Interviewer: The target is a DUF1320 domain-containing protein from unclassified Verrucomicrobiota.

Target sequence: MNWIRVSAEDLESVLNNNQLALLKSEYAKKTDRDFVKDILDSTVALVRAHIAASGVNMLDIDHSRIPPELRECALRLALEKLQSRIPAFELTKIQERQSDYARGILEKVGSGAMPVCRPFVAVRTANPKKGISASRGSSNPVNRKSMEGI

Starting minibinder sequence: MRELLRLARRVIRPFENRPRNEFGGGDGDDEIEYRIDILEFLIEEIEEESDDDDEEARRVINRLRRLLAAFRRALRRR

Predicted starting complex, target first:
């Protein structure tokens, strides 16, 4: 399964109109427009830390990717971080409960109680010396003497 | 924040009691990089979220830093 990135557009899609207006106003004020990227990177790192802690899952090689089934959890946690960065930004009671639920999900992932899908592993680097068995004989695993005497 | 310390302990535990004296060849580089990223993230988050007098957080940060240094050394040797 392809693991996903989470974008600023994804985060904006879960804001109500007032929250979105506050976020856009904050964009206009700051010379450093990367604060949303920082929030998303931190949230993705948190999700990936739980996956790594589980001991039963694999991580995508791309440090910016998370399992698609954790997309909503990541967005809800990132939304909570916006409240810390934008003082006039307030979560609704429902959004607060969704953030708490997202933490519960990550706890289950980190404990190993909720496995996540396997990532698309990065394309294996081709061995430039595949010519040693260029005759397509690589299907025979007992072809040892292709080693020069180790 | 206590959840963050619990997460950090889960990340640390596999490496405290079974030192990785031998990292694999090229197959380990991507894993070492992931773990470095995760350890750096955890240290930064715990430092930002804890008070200076939180001895438990301080001890966890020290454990994370030791493990981070070990992975950084392993990456340099590649």
């Amino acid at each position: 399964m392809n693991w996903i990135r989470v974008s600023a557009e994804d985060l904006e899609s879960v804001l109500n109109n007032n929250q979105l207006a506050l976020l856009k106003s904050e964009y206009a004020k700051k010379t450093d427009r990367d604060f949303v990227k920082d929030i998303l990177d931190s949230t993705v790192a948190l999700v990936r830390a739980h996956i790594a802690a589980s001991g039963v899952n694999m991580l995508d090689i791309d440090h910016s990717r998370i399992p698609p089934e954790l997309r909503e959890c990541a967005l809800r946690l990132a939304l909570e971080k916006l409240q810390s960065r934008i003082p006039a930004f307030e979560l609704t009671k429902i959004q607060e409960r969704q953030s708490d639920y997202a933490r519960g999900i990550l706890e289950k992932v980190g404990s190993g109680a909720m496995p996540v899908c396997r990532p698309f592993v990065a394309v294996r680097t081709a061995n430039p010396k595949k010519g040693i068995s260029a005759s397509r004989g690589s299907s025979n695993p007992v072809n040892r003497k292709s080693m020069e005497g180790i | 924040m206590r959840e963050l310390l619990r997460l950090a302990r889960r990340v640390i535990r596999p490496f405290e009691n079974r030192p990785r004296n031998e990292f694999g060849g090229g197959d380990g580089d991507d894993e070492i990089e992931y773990r470095i990223d995760i350890l750096e993230f955890l240290i930064e988050e715990i430092e930002e979220e804890s008070d200076d007098d939180d001895e438990e957080a301080r001890r966890v940060i020290n454990r994370l830093r030791r493990l981070l240094a070990a992975f950084r050394r392993a990456l340099r040797r590649r």

Designer: All structures and binding effects here come from computation, with nothing measured.

Interviewer: Binder R10, in helix 1, forms a salt bridge with target E107 and rests against G110 and S111. What does R10F do?

Designer: It is expected to reduce affinity sharply. No reliable binding pose emerges, plausibly because phenylalanine cannot pair with the glutamate's charge.

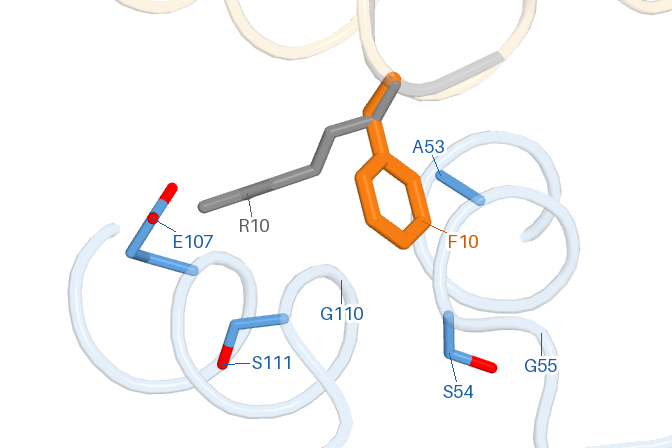
R10F near target E107, G110 and S111, with the old side chain gray, the new one orange and target residues blue. Each close-up shows one of several predicted models, with close polar atoms joined by dashes; the text counts only contacts that most of the models share.

Interviewer: Binder L7, also in helix 1, lies against target A49 and H50. How does L7V fare?

Designer: It ranks far lower, with no dependable pose. The starting interface may rely on leucine's reach or its greater preference for helices.

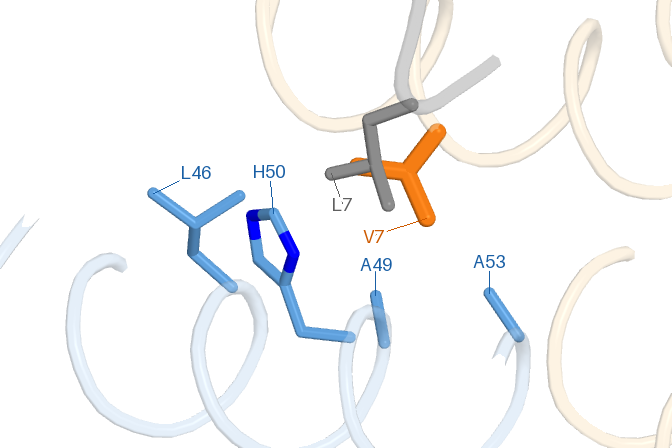
L7V beside target L46, A49, H50 and A53.

Interviewer: In helix 2, binder F41 covers target S42, A45 and L46. What about F41I?

Designer: That comes out behind in the prediction. Isoleucine keeps only L46, and the binder shifts, gaining some contacts but losing those of its V11, D30 and D37 side chains against target A53, I61 and H63. The broad ring probably spans this patch better.

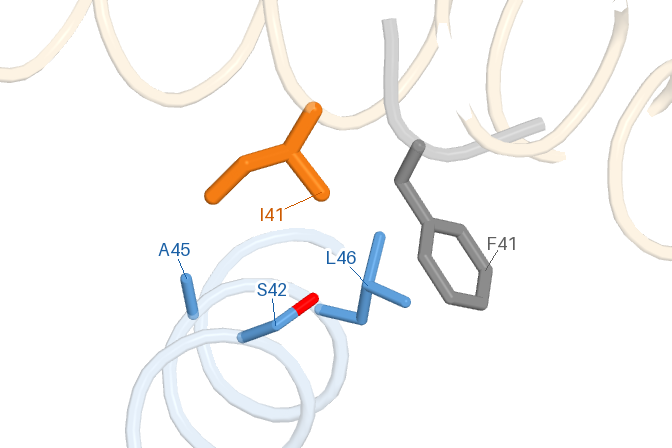
F41I with target S42, A45 and L46.

Interviewer: Suppose binder R10, the partner of target E107, stays polar with R10N?

Designer: The variant is predicted to weaken binding greatly, and its placement is uncertain. Asparagine is short and neutral, so polarity alone seems insufficient.

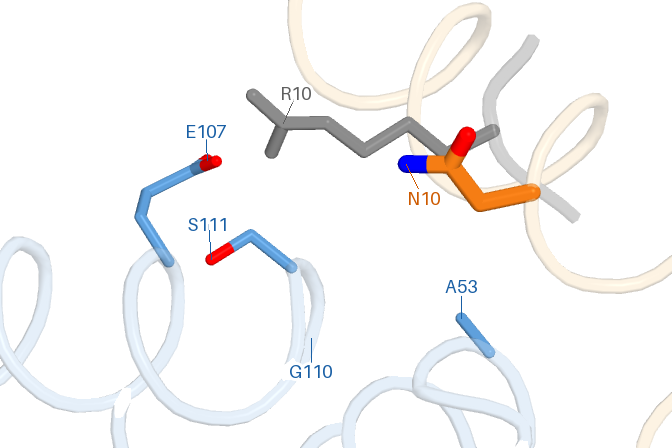
R10N near target A53, E107, G110 and S111.

Interviewer: Binder D51 sits in a loop without lasting target contact. And D51E?

Designer: It ranks about level. Glutamate preserves the charge and likewise stays off the target.

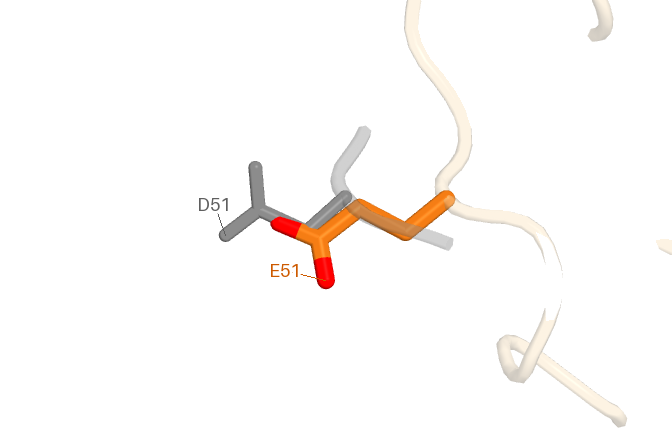
D51E, with no target residue close enough to show.

Interviewer: Binder I38, in helix 2, leans on target A49. What happens with I38N?

Designer: Predicted affinity falls. The binder adopts a different pose, where asparagine meets target A52 and L59 and hydrogen-bonds to the N57 backbone. That bond apparently cannot repay the loss of the original nonpolar fit.

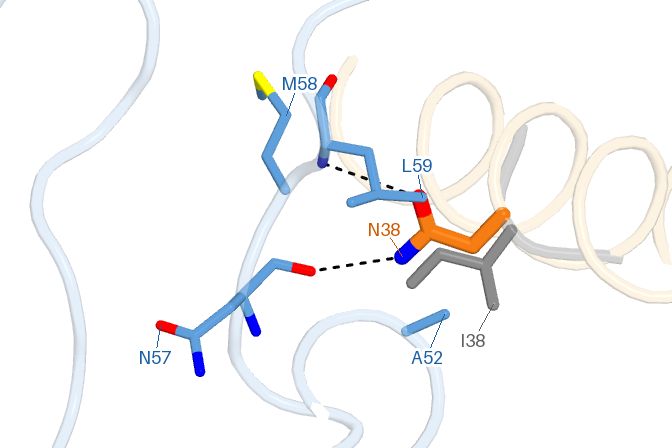
I38N among target A52, N57, M58 and L59.

Interviewer: What if R10L replaces the binder arginine that reaches target E107, G110 and S111?

Designer: It comes out far behind in the prediction, without a credible pose. Leucine suits a helix, which points to the missing charge and length as the problem.

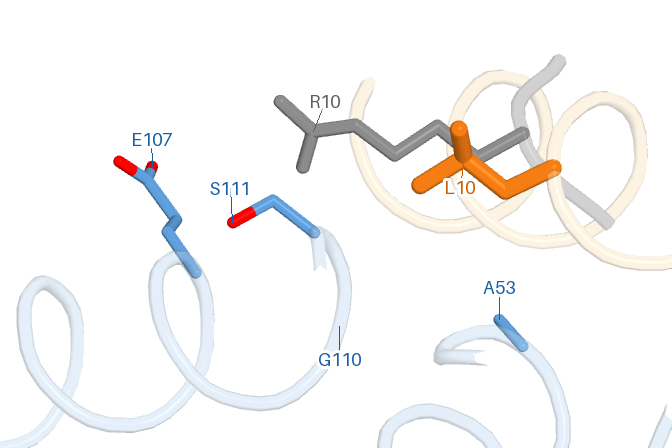
R10L near target A53, E107, G110 and S111.

Interviewer: L7I changes only the branching of the binder residue against target A49 and H50. Does that matter?

Designer: It ranks much lower, and the complex has no trustworthy arrangement. Like valine, isoleucine branches next to the backbone, a shape the starting design seems to tolerate poorly here.

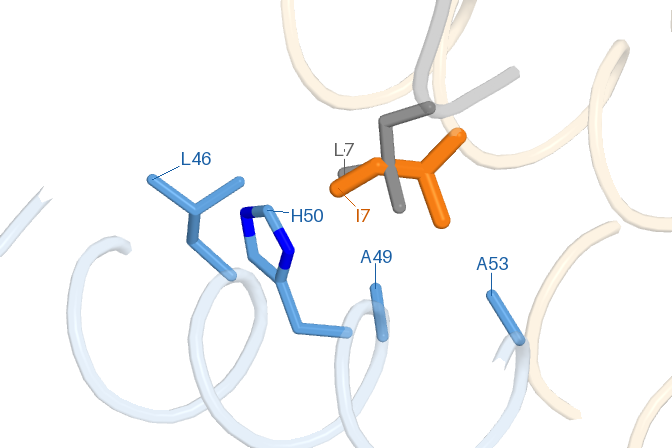
L7I beside target L46, A49, H50 and A53.

Interviewer: Binder Y34, in helix 2, touches target L59 and H63. How does Y34V compare?

Designer: It is expected to enhance affinity and becomes the current lead. Valine keeps L59 and trades H63 for V123 as the pose shifts. A compact nonpolar side chain may let the helix settle better against these hydrophobic loop residues.

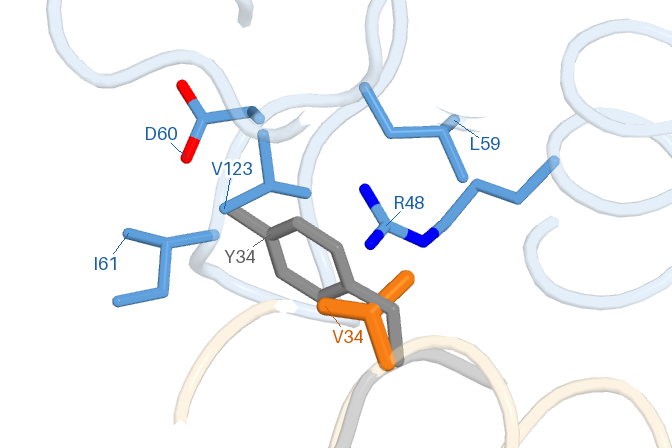
Y34V among target R48, L59, I61 and V123.

Interviewer: On that lead, binder A70 in helix 3 has no regular target partner. What does A70I bring?

Designer: The ranking hardly changes. The pose moves, but the larger side chain finds no stable contact either.

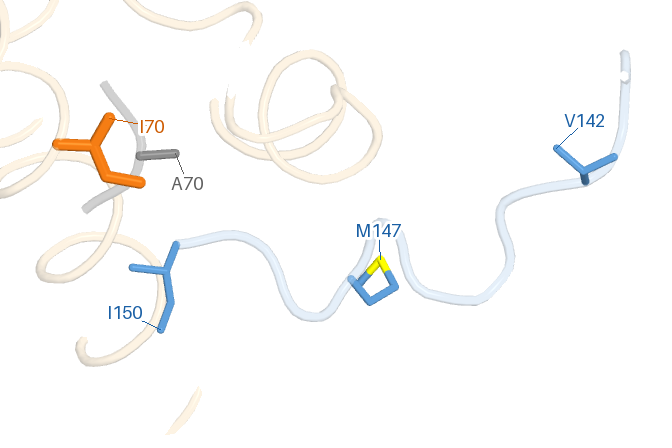
A70I with target V142, M147 and I150.

Interviewer: Binder L7 still meets target A49 and H50. What does L7V do with V34 present?

Designer: This time it ranks alongside the current lead, which keeps leucine. Valine holds both contacts, and binder E3 now touches target L46 and hydrogen-bonds to H50. Perhaps Y34V makes the interface more forgiving, so a substitution's cost depends on its background.

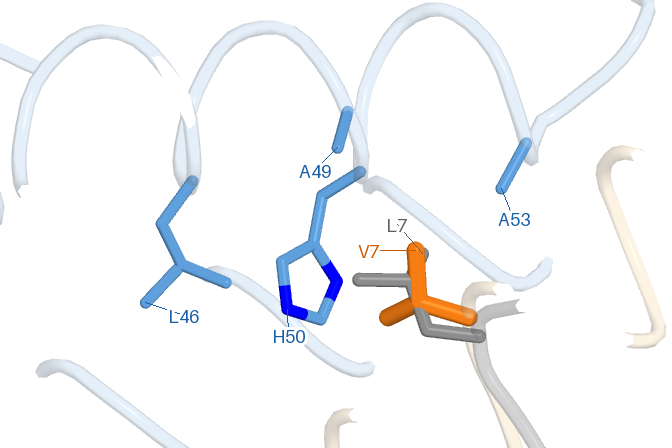
L7V in the Y34V background, beside target L46, A49, H50 and A53.

Interviewer: In the current lead, binder R10 touches target A53 as well as G110 and S111, and pairs with E107. What about R10H?

Designer: It is predicted to weaken binding. Histidine retains only A53, and the shifted pose brings binder E3 near the like-charged target E107. Being shorter and mostly neutral, histidine probably lacks what the other replacements lacked.

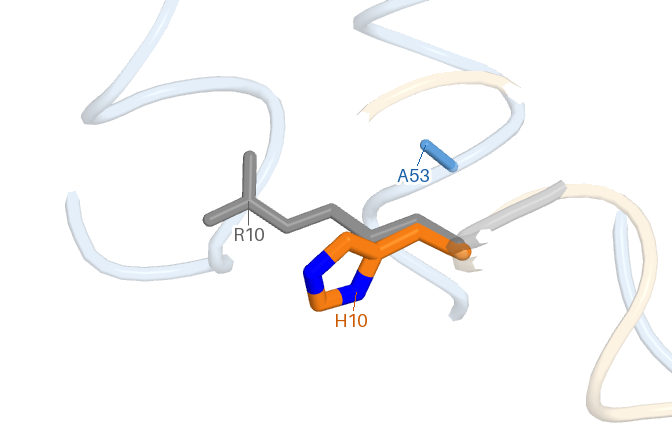
R10H next to target A53.

Interviewer: Binder N17 is a loop residue with no persistent target contact. And N17R?

Designer: The prediction is essentially a tie. The pose shifts and arginine just grazes target K130, which offers no complementary charge.

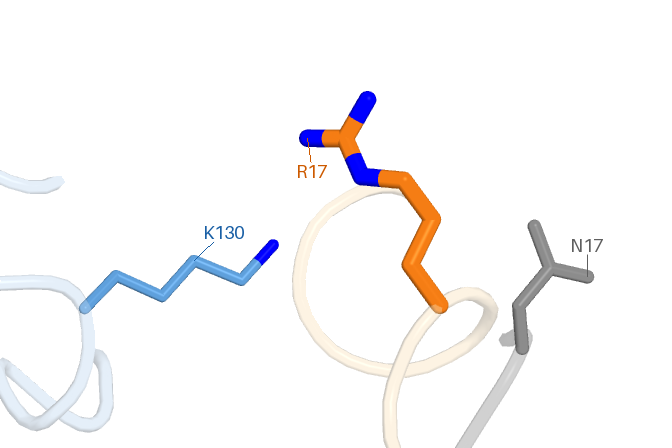
N17R near target K130.

Interviewer: Binder P14, in helix 1, also lacks a consistent partner. How does P14V turn out?

Designer: It comes out ahead in the prediction and joins Y34V in the current lead. Valine nestles against target A53, G55, T125 and A126. As the pose adjusts, binder F15 reaches target A52, and binder R35 hydrogen-bonds to the target's R124 backbone. Valine likely fills unused space, and removing proline may also relax the helix.

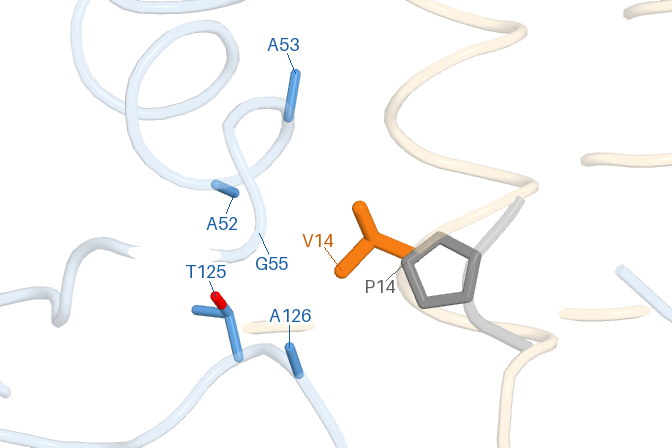
P14V among target A52, A53, G55, T125 and A126.

Interviewer: Binder R6, in helix 1, has its own salt bridge to target E107. What follows from R6A?

Designer: Expected affinity stays about the same, so the lead keeps R6. The bridge disappears, the pose shifts, and binder R10 loses target G110. R10 still pairs with E107, which may make R6 dispensable.

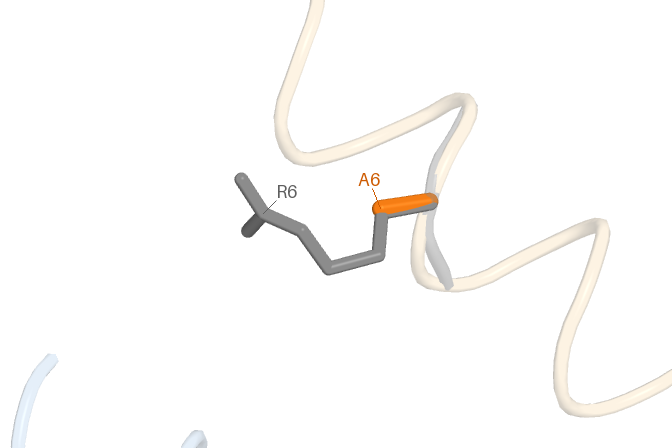
R6A, with no target residue near enough to draw.

Interviewer: In helix 2, binder E33 only brushes target H63. What about E33H?

Designer: It ranks neither higher nor lower to speak of. The pose shifts and histidine makes no lasting contact, so the original touch probably contributes little.

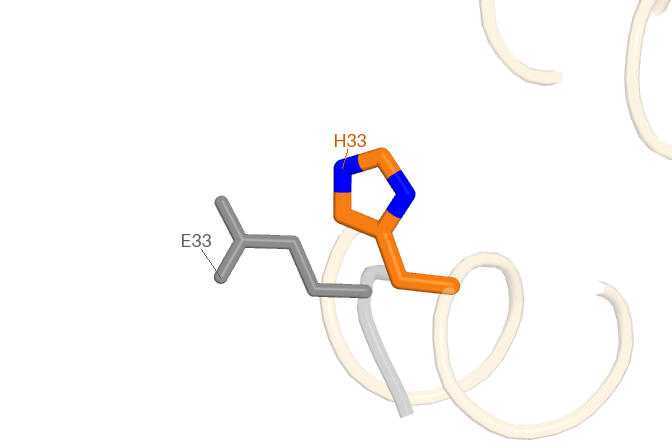
E33H, shown without target residues because none is close enough.

Interviewer: Binder D37, a turn further along, rests against target H63. What does the charge reversal D37K do?

Designer: Predicted binding is roughly unchanged, and the lead keeps D37. Lysine also lies against H63, which binder V34 now touches too, while binder E45 loses its hydrogen bond to target S42. The sign of the charge seems unimportant here.

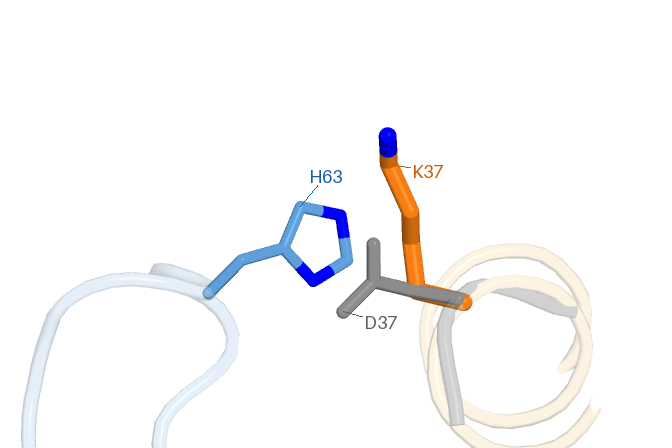
D37K next to target H63.

Interviewer: Which design is best overall?

Designer: The one carrying P14V+Y34V. It ranks far higher than the start, and its predicted interface is confident.

Final sequence: MRELLRLARRVIRVFENRPRNEFGGGDGDDEIEVRIDILEFLIEEIEEESDDDDEEARRVINRLRRLLAAFRRALRRR

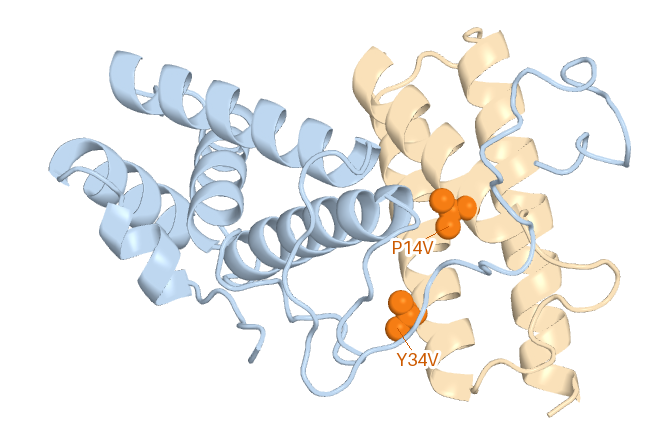
The final complex, with the target pale blue, the binder pale orange and the substituted side chains as orange spheres.

Interviewer: What does this target want from a binder?

Designer: The predictions favor nonpolar side chains along the target helix running from S42 to A53. That means a broad ring at binder position 41 over target S42, A45, L46 and A49, with isoleucine at 38 and leucine at 7 also against A49. Valine at 7 is tolerated once V34 is present.

They also favor compact hydrophobic residues facing the target's loops: binder V14 by G55, T125 and A126, and binder V34 by V123. Binder position 10 appears to need a long, positive side chain for target E107, since every replacement for arginine ranks lower. The substitutions at binder positions 6, 17, 33, 37, 51 and 70 make little predicted difference.

On these predictions, avoid giving up R10, shrinking F41, making position 38 polar, or restoring proline at 14 or tyrosine at 34.